Fitting a nanobody to an EthD domain-containing protein

A surface that mixes oily and charged groups poses a chemical problem: a binder must cover the first without stranding the second away from water. The site on this EthD domain-containing protein, from an Acidobacteriota bacterium, sets aromatic and acidic side chains on a loop near a lysine-bearing helix. All structures and binding effects described here are computed, and none has been measured.

Target sequence: MCYNHEKNNGGNIMYVIRNVFKCKPGKAKAAIDKFKAAHALMSDMNLGERILVDEVASFWTVVVEVTVDDLAAFGQAMQDRGSREDVQSAMSGYMDLVDSGYREVFRVA

Starting nanobody: QVQLQESGGGLVQPGGSLRLSCAASGSNLSLYRVGWYRQPPGKQREWVATIGVLGETLYADSVKGRFAISRDNAKNTVYLQMNDLKPEDTAVYYCNAERGTDESWGQGTQVTVSS

Predicted complex (target, then binder):
Amino acid sequence: MCYNHEKNNGGNIMYVIRNVFKCKPGKAKAAIDKFKAAHALMSDMNLGERILVDEVASFWTVVVEVTVDDLAAFGQAMQDRGSREDVQSAMSGYMDLVDSGYREVFRVA
Amino acid sequence: QVQLQESGGGLVQPGGSLRLSCAASGSNLSLYRVGWYRQPPGKQREWVATIGVLGETLYADSVKGRFAISRDNAKNTVYLQMNDLKPEDTAVYYCNAERGTDESWGQGTQVTVSS
Repeated sequence: MCYNHEKNNGGNIMYVIRNVFKCKPGKAKAAIDKFKAAHALMSDMNLGERILVDEVASFWTVVVEVTVDDLAAFGQAMQDRGSREDVQSAMSGYMDLVDSGYREVFRVA
Repeated sequence: QVQLQESGGGLVQPGGSLRLSCAASGSNLSLYRVGWYRQPPGKQREWVATIGVLGETLYADSVKGRFAISRDNAKNTVYLQMNDLKPEDTAVYYCNAERGTDESWGQGTQVTVSS
């Protein structure tokens, strides 16, 4: 009899992770292009992320958002993704496009 | 795709005023965030002012209180009123329209502020 402790969150608990990027004026599209390029390289590690951009919000805000049921597994997947040299190359220079950023994690009510 | 045409540039003395226009065709500019950028001689293009879909505005510190961006959706046009012009404002001025990943630039209009 095996218990999977990674699934002991009841299976119904979902988390929304929002990586918010406040881009420099006019630099949101360039940032999105880099995020999309990195995403395209990772079809075998696809986390189901979606990229949002301000329609009516703070100007030049880009959000990379994902919904997961296991925060620890997500953390490991992001670490593995970030260690790939091709992903690092695709993301090169993105910090010059961004003034600030933060991460938020919400539980789905 | 939206196509943009700037106009209203020219030669003006320090302290003077100009109004730039960015007229759009091919799409409804009211759906777009519209901005003005400028490229001074020998320098990189820099942001000046932006007007959002709901009319919200934002300005670079170097132009606050002197420049005013506005939109006239009925004319499919955005304006930049430039007052108290300084030699440092000399540049080619470009308008830019953005919506999501859609982006268009005009060809630019020259503004020269000189004694």

Numbering is sequential along each chain, not an antibody scheme. Mutations are always in the nanobody, and each trial is compared with the parent sequence, the best design so far. At the start, the binding loops CDR1 and CDR2 and framework Trp47 meet target Phe59 or Trp60, while CDR3 reaches target Lys29 and Ile32 on the helix.

The first trial changes Gly52 to Ser and Leu58 to Ala in CDR2. Gly52 grazes target Phe59, and Leu58 rests against target Phe59 and Trp60. Predicted binding is far weaker. No reliable pose emerges, but alanine plausibly leaves the two rings poorly covered.

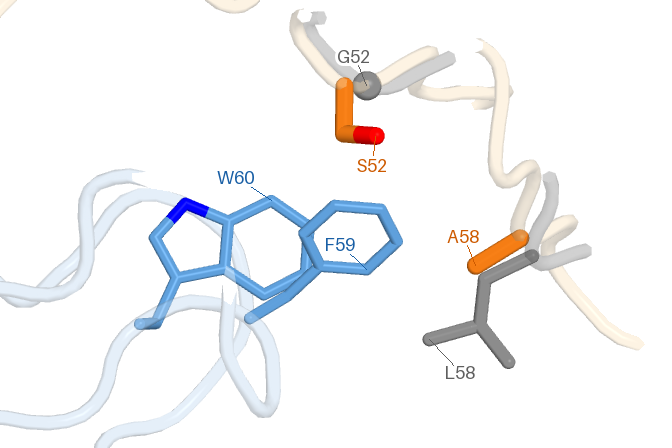
Leu58 to Ala and Gly52 to Ser beside target Phe59 and Trp60, with old side chains gray, new ones orange and target residues blue. These views use one predicted model apiece and draw its polar contacts as dashes; the discussion ignores those that don't recur across predictions.

Next come Gly52 to Gln, again beside target Phe59, and Arg99 to Leu in CDR3, where arginine forms a salt bridge with target Glu55. The variant scores far below the parent sequence. Its placement is uncertain, though leucine cannot pair with an acid and glutamine may need more room than is available.

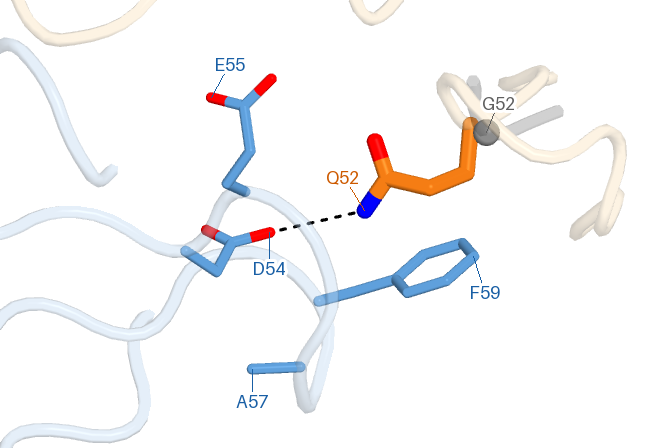
Gly52 to Gln near target Asp54, Glu55, Ala57 and Phe59.

The third trial pairs Leu54 to Pro in CDR2 with Glu98 to Asn in CDR3. Leu54 lies against target Val56, and Glu98 accepts a hydrogen bond from target Trp60. Predicted affinity is much lower. The pose is unresolved; proline might distort the loop, or the shorter asparagine might miss the tryptophan.

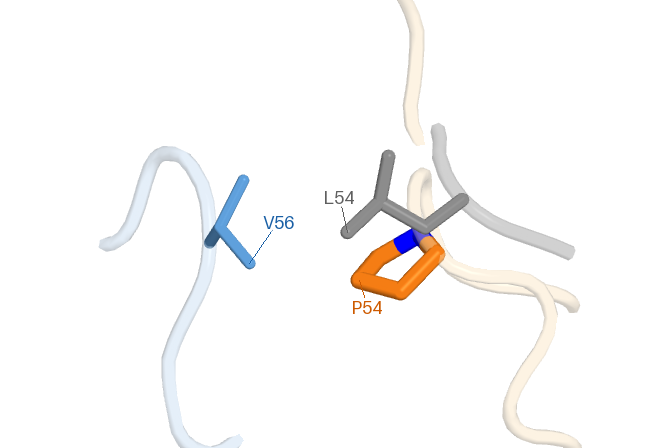
Leu54 to Pro beside target Val56.

Gly52 to His and Leu58 to Tyr put rings at two positions that border target Phe59. This is expected to reduce affinity sharply. Without a dependable pose, crowding against the target's own rings is only a guess.

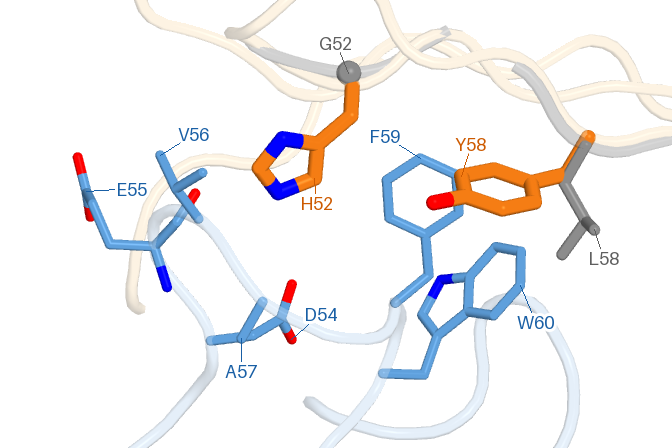
Leu58 to Tyr and Gly52 to His, overlaid on the parent pose, with target Asp54 through Ala57, Phe59 and Trp60.

Thr57 to Ser in CDR2 accompanies Gly100 to Leu in CDR3. The old residues only brush target Phe59 and Val53, respectively. Predicted binding is weaker, and the nanobody cannot be placed with confidence. Glycine may permit a bend that leucine resists.

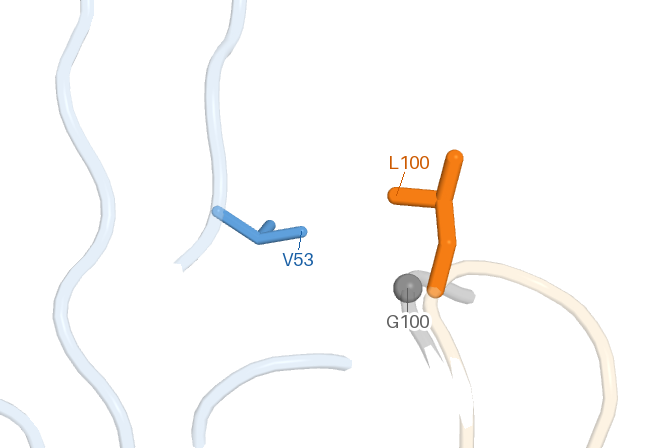
Gly100 to Leu near target Val53.

The sixth trial combines Arg33 to His in CDR1 with Leu58 to Tyr. Both old residues touch target Phe59 and Trp60, and Arg33 also makes a salt bridge with target Asp54. The pair scores far below the parent sequence. New contacts are uncertain, but histidine lacks arginine's reach, and tyrosine may fit poorly between its neighbors.

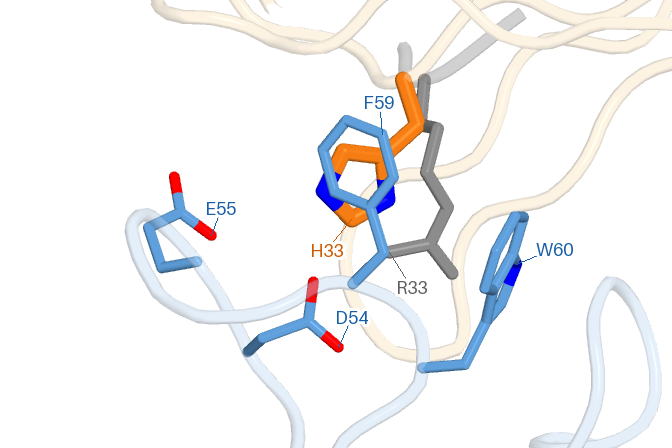
Arg33 to His with target Asp54, Glu55, Phe59 and Trp60.

Leu54 to Phe and Leu58 to Phe enlarge the residues covering target Val56 and the Phe59–Trp60 pair, respectively. Predicted affinity falls steeply, and no trustworthy pose results. Both positions remain hydrophobic, so shape is the likelier difficulty.

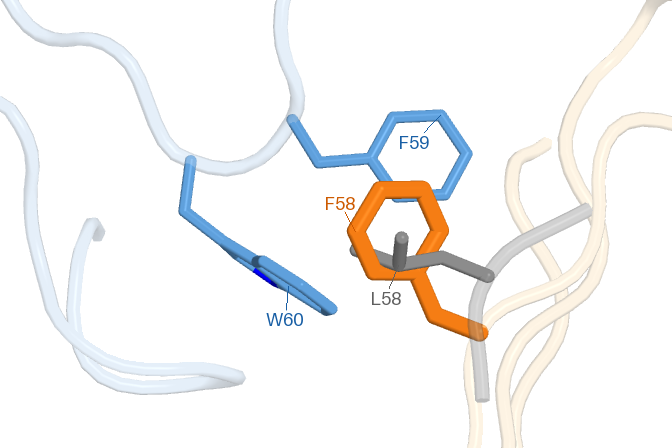
Leu58 to Phe beside target Phe59 and Trp60.

Also in CDR2, the eighth trial changes Val53 to Ile and Glu56 to Arg. The valine scarcely reaches target Glu55, while the glutamate leans on target Phe59. These mutations are expected to enhance affinity, and both enter the parent sequence. Ile53 packs against target Glu55 and Val56. Arg56 retains the Phe59 contact and adds a hydrogen bond to the backbone of target Ala57. Fuller packing and a positive charge near an acidic loop could both contribute.

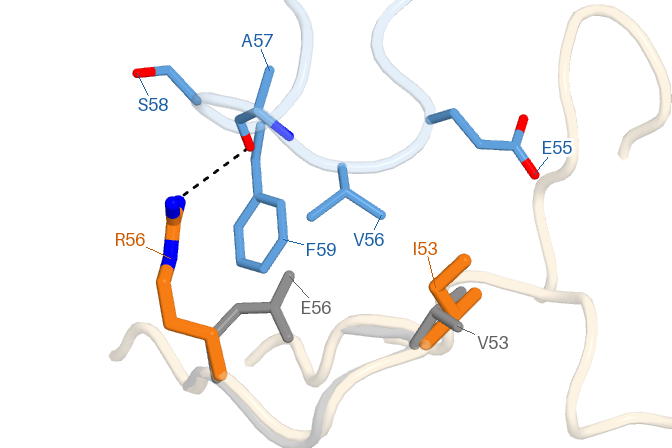
Glu56 to Arg and Val53 to Ile along target Glu55 through Phe59.

In CDR3, Arg99 to Met comes with Thr101 to Lys. Arg99 now only skims target Glu55, and Thr101 sits against target Ile32. Predicted binding is much weaker. The pose is unreliable, but the pair removes a positive charge near an acid and adds one near the target's lysines, both potentially costly.

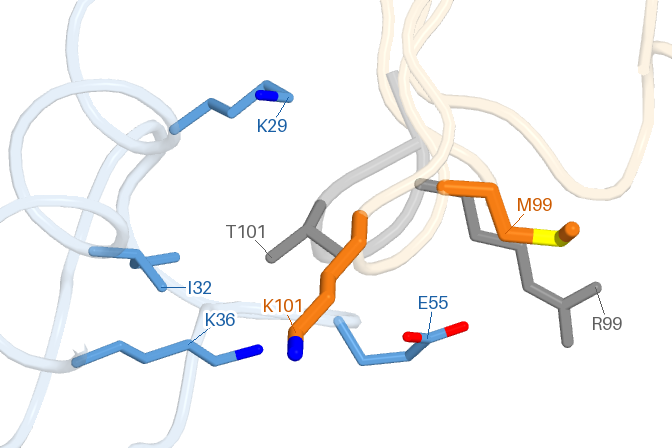
Thr101 to Lys and Arg99 to Met, overlaid on the parent pose, with target Lys29, Ile32, Lys36 and Glu55.

The tenth trial makes Arg33 to Ile and Glu98 to Asp, altering the partners of target Asp54 and Trp60. Predicted affinity is far lower, with no settled pose. Isoleucine offers the acid nothing polar, and aspartate may be too short to replace glutamate.

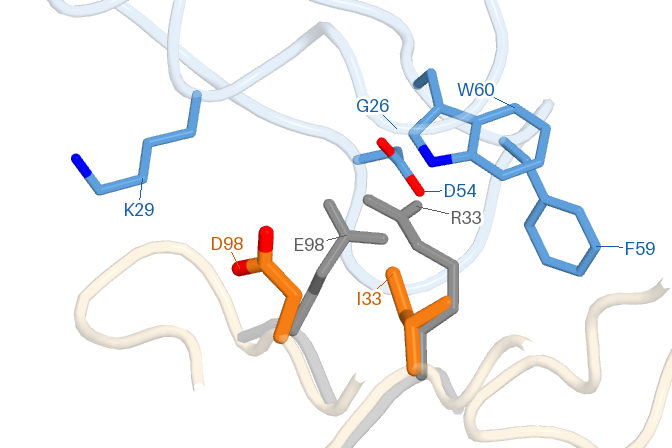
Arg33 to Ile and Glu98 to Asp, overlaid on the parent pose, with target Gly26, Lys29, Asp54, Phe59 and Trp60.

Arg33 to Leu joins Gly52 to Val. Both old residues border target Phe59, and the arginine also contacts target Asp54 and Trp60. The variant scores well below the parent sequence and has no convincing pose. Leucine could leave the acid unpartnered, while valine could crowd the space glycine leaves open.

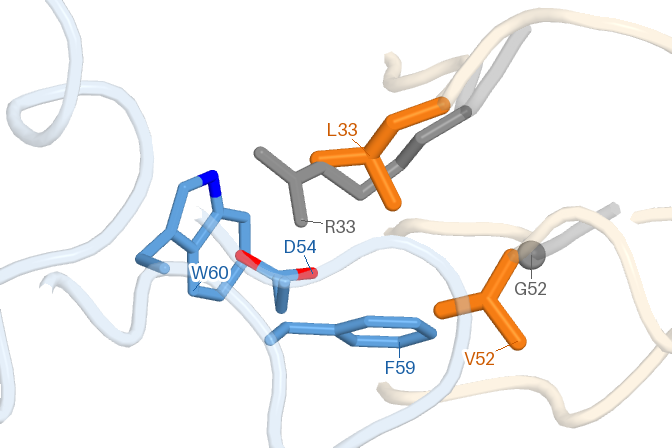
Arg33 to Leu and Gly52 to Val, overlaid on the parent pose, with target Asp54, Phe59 and Trp60.

Leu54 to Ile reshapes the contact with target Val56, while Gly100 to Ser adds a side chain where glycine grazes target Val53. This is expected to reduce affinity. Ile54 still meets Val56, but Ser100 only brushes target Lys29, Ile32, Lys36 and Val53. Nanobody Ile53 loses target Val56 and Thr101 loses target Ile32, suggesting a shift in how the loops sit.

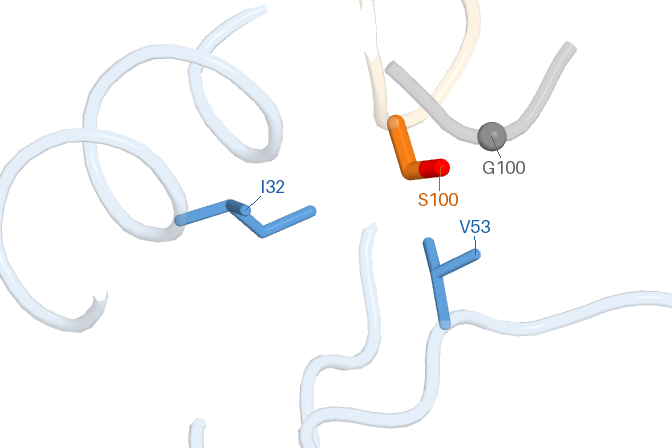
Gly100 to Ser near target Ile32 and Val53.

The thirteenth trial changes Leu29 to Phe and Leu31 to Arg in CDR1, where neither leucine has a lasting target contact. Predicted binding is stronger, and both mutations are carried forward. Arg31 forms a salt bridge with target Glu55, a plausible source of the gain. Phe29 makes no consistent contact, so its contribution is unclear.

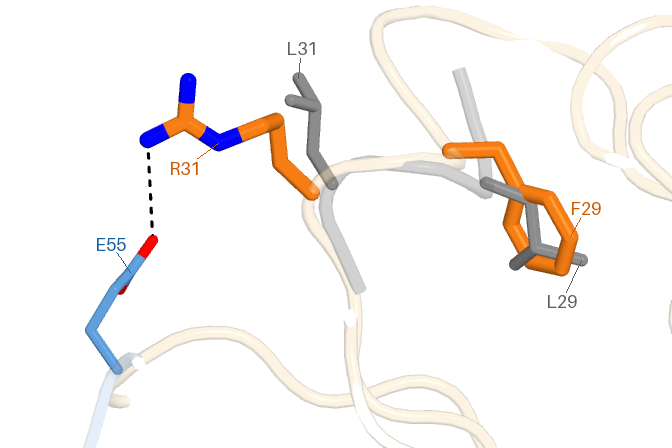
Leu31 to Arg and Leu29 to Phe, with target Glu55.

Leu54 to Ile returns, now with Thr101 to Val; the old residues touch target Val56 and Ile32, respectively. Predicted affinity is about the same, and the parent sequence stays. These similarly sized replacements preserve both contacts, although the salt bridge from Arg99 to target Glu55 disappears. Ile54 seems tolerable, which casts suspicion on Ser100 in the earlier pairing.

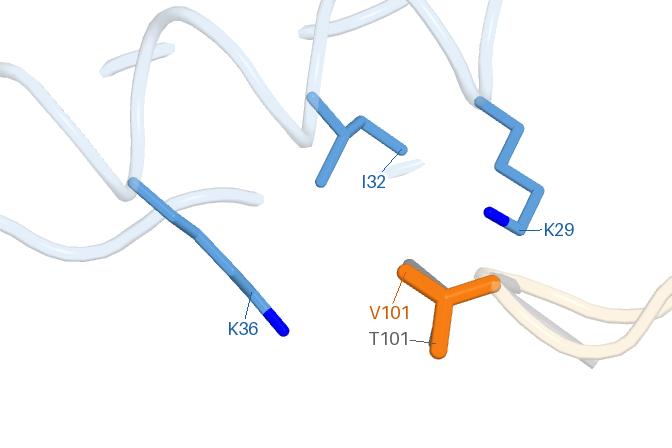
Thr101 to Val near target Lys29, Ile32 and Lys36.

Next are Arg33 to Gln and Glu98 to Tyr. Arg33 pairs with target Asp54 and lies against Phe59 and Trp60, while Glu98 hydrogen-bonds to that tryptophan. The variant scores above the parent sequence and replaces it. Gln33 keeps only the Phe59 contact, and Tyr98 packs against target Ala28 and Lys29. Framework Tyr37 gains packing with target Gly26, and Thr101 moves from target Ile32 to Lys36. New packing along the helix may outweigh the lost polar bonds, though neither mutation is tested alone.

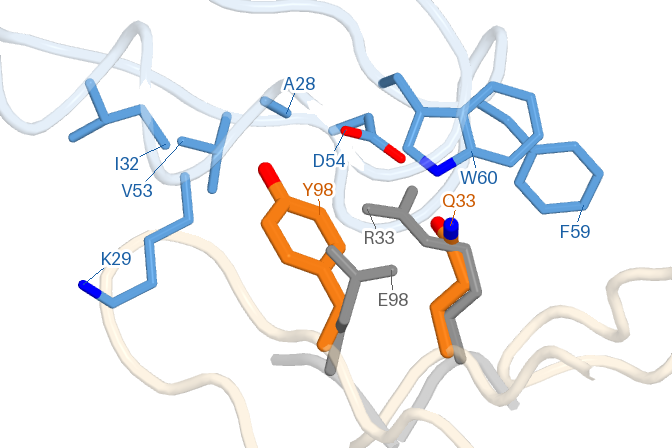
Arg33 to Gln and Glu98 to Tyr among target Ala28, Lys29, Ile32, Val53, Asp54, Phe59 and Trp60.

Phe29 to Leu and Tyr98 to Glu restore two starting residues. Phe29 has no steady partner, whereas Tyr98 covers target Ala28 and Lys29. Predicted affinity is lower. Leu29 stays out of contact, Glu98 regains its bond to target Trp60, and Thr101 trades target Lys36 for Lys29 and Ile32. Tyr37 loses its packing and backbone hydrogen bond at target Gly26. This supports a role for Tyr98, without excluding an indirect one for Phe29.

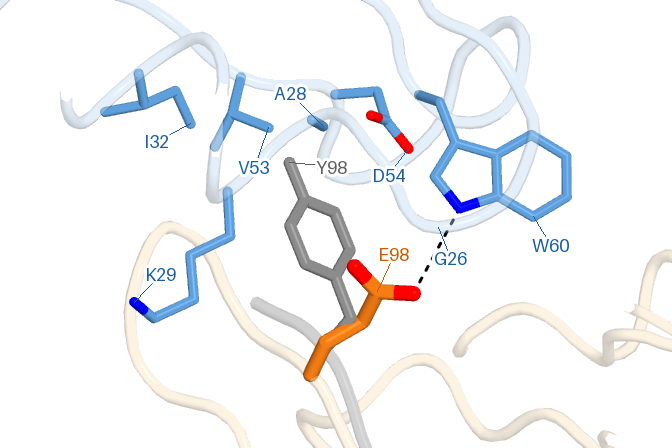
Tyr98 to Glu among target Gly26, Ala28, Lys29, Ile32, Val53, Asp54 and Trp60.

In CDR2, Thr50 to Leu alters a contact with target Phe59 and Trp60, and Leu54 to Ala shortens the partner of target Val56. Predicted binding is far weaker. Leu50 still meets both rings and Gln33 gains a hydrogen bond to target Asp54, but Ala54 hardly reaches Val56. Lost hydrophobic cover is a likely cost, and Leu50 may also fit awkwardly.

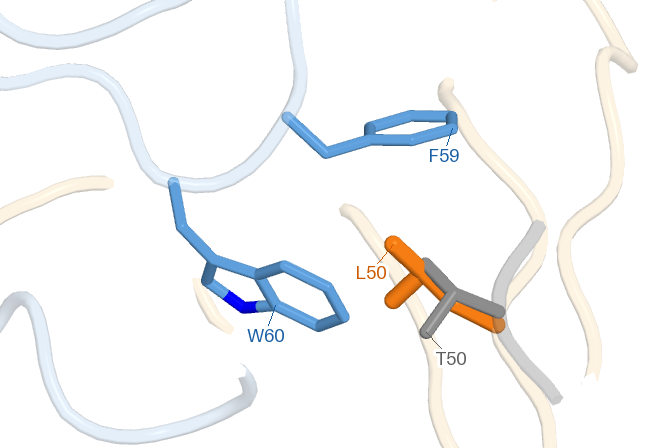
Thr50 to Leu beside target Phe59 and Trp60.

The best design comes from the fifteenth trial and carries Phe29, Arg31, Gln33, Ile53, Arg56 and Tyr98. Its predicted affinity is far higher than at the start, with moderate confidence in the modelled interface.

Final nanobody: QVQLQESGGGLVQPGGSLRLSCAASGSNFSRYQVGWYRQPPGKQREWVATIGILGRTLYADSVKGRFAISRDNAKNTVYLQMNDLKPEDTAVYYCNAYRGTDESWGQGTQVTVSS

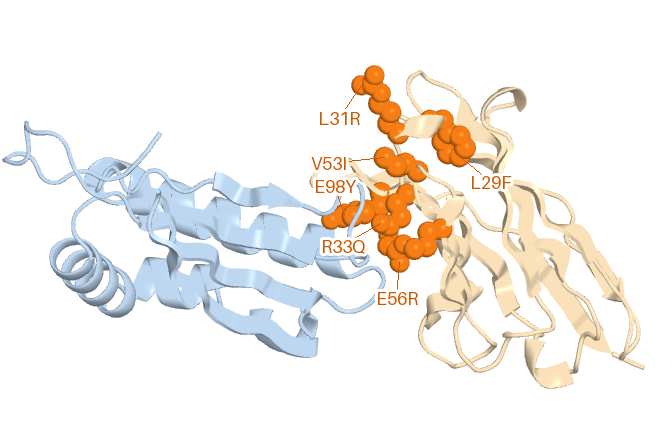
The final complex, with the target pale blue, the nanobody pale orange and mutated side chains as orange spheres.

The predictions favor covering target Phe59 and Trp60 with nanobody Trp47, Thr50 and Leu58, and target Val56 with branched hydrophobic residues at nanobody positions 53 and 54. Along the acidic loop they favor arginines: Arg56 for the backbone of target Ala57, and Arg99 and Arg31 for target Glu55, although the Arg31 bridge is not among the final contacts. Toward the helix they favor Tyr98 in combination with Gln33, plus Tyr37 at target Gly26 and Glu103 at target Lys29.

Because every trial pairs two mutations, the cautions are tentative. The predictions argue against replacing the nanobody's Gly52, Gly100, Leu58 or Arg99, and against proline, alanine or phenylalanine at position 54, histidine or aliphatic residues at 33, leucine at 50 and lysine at 101.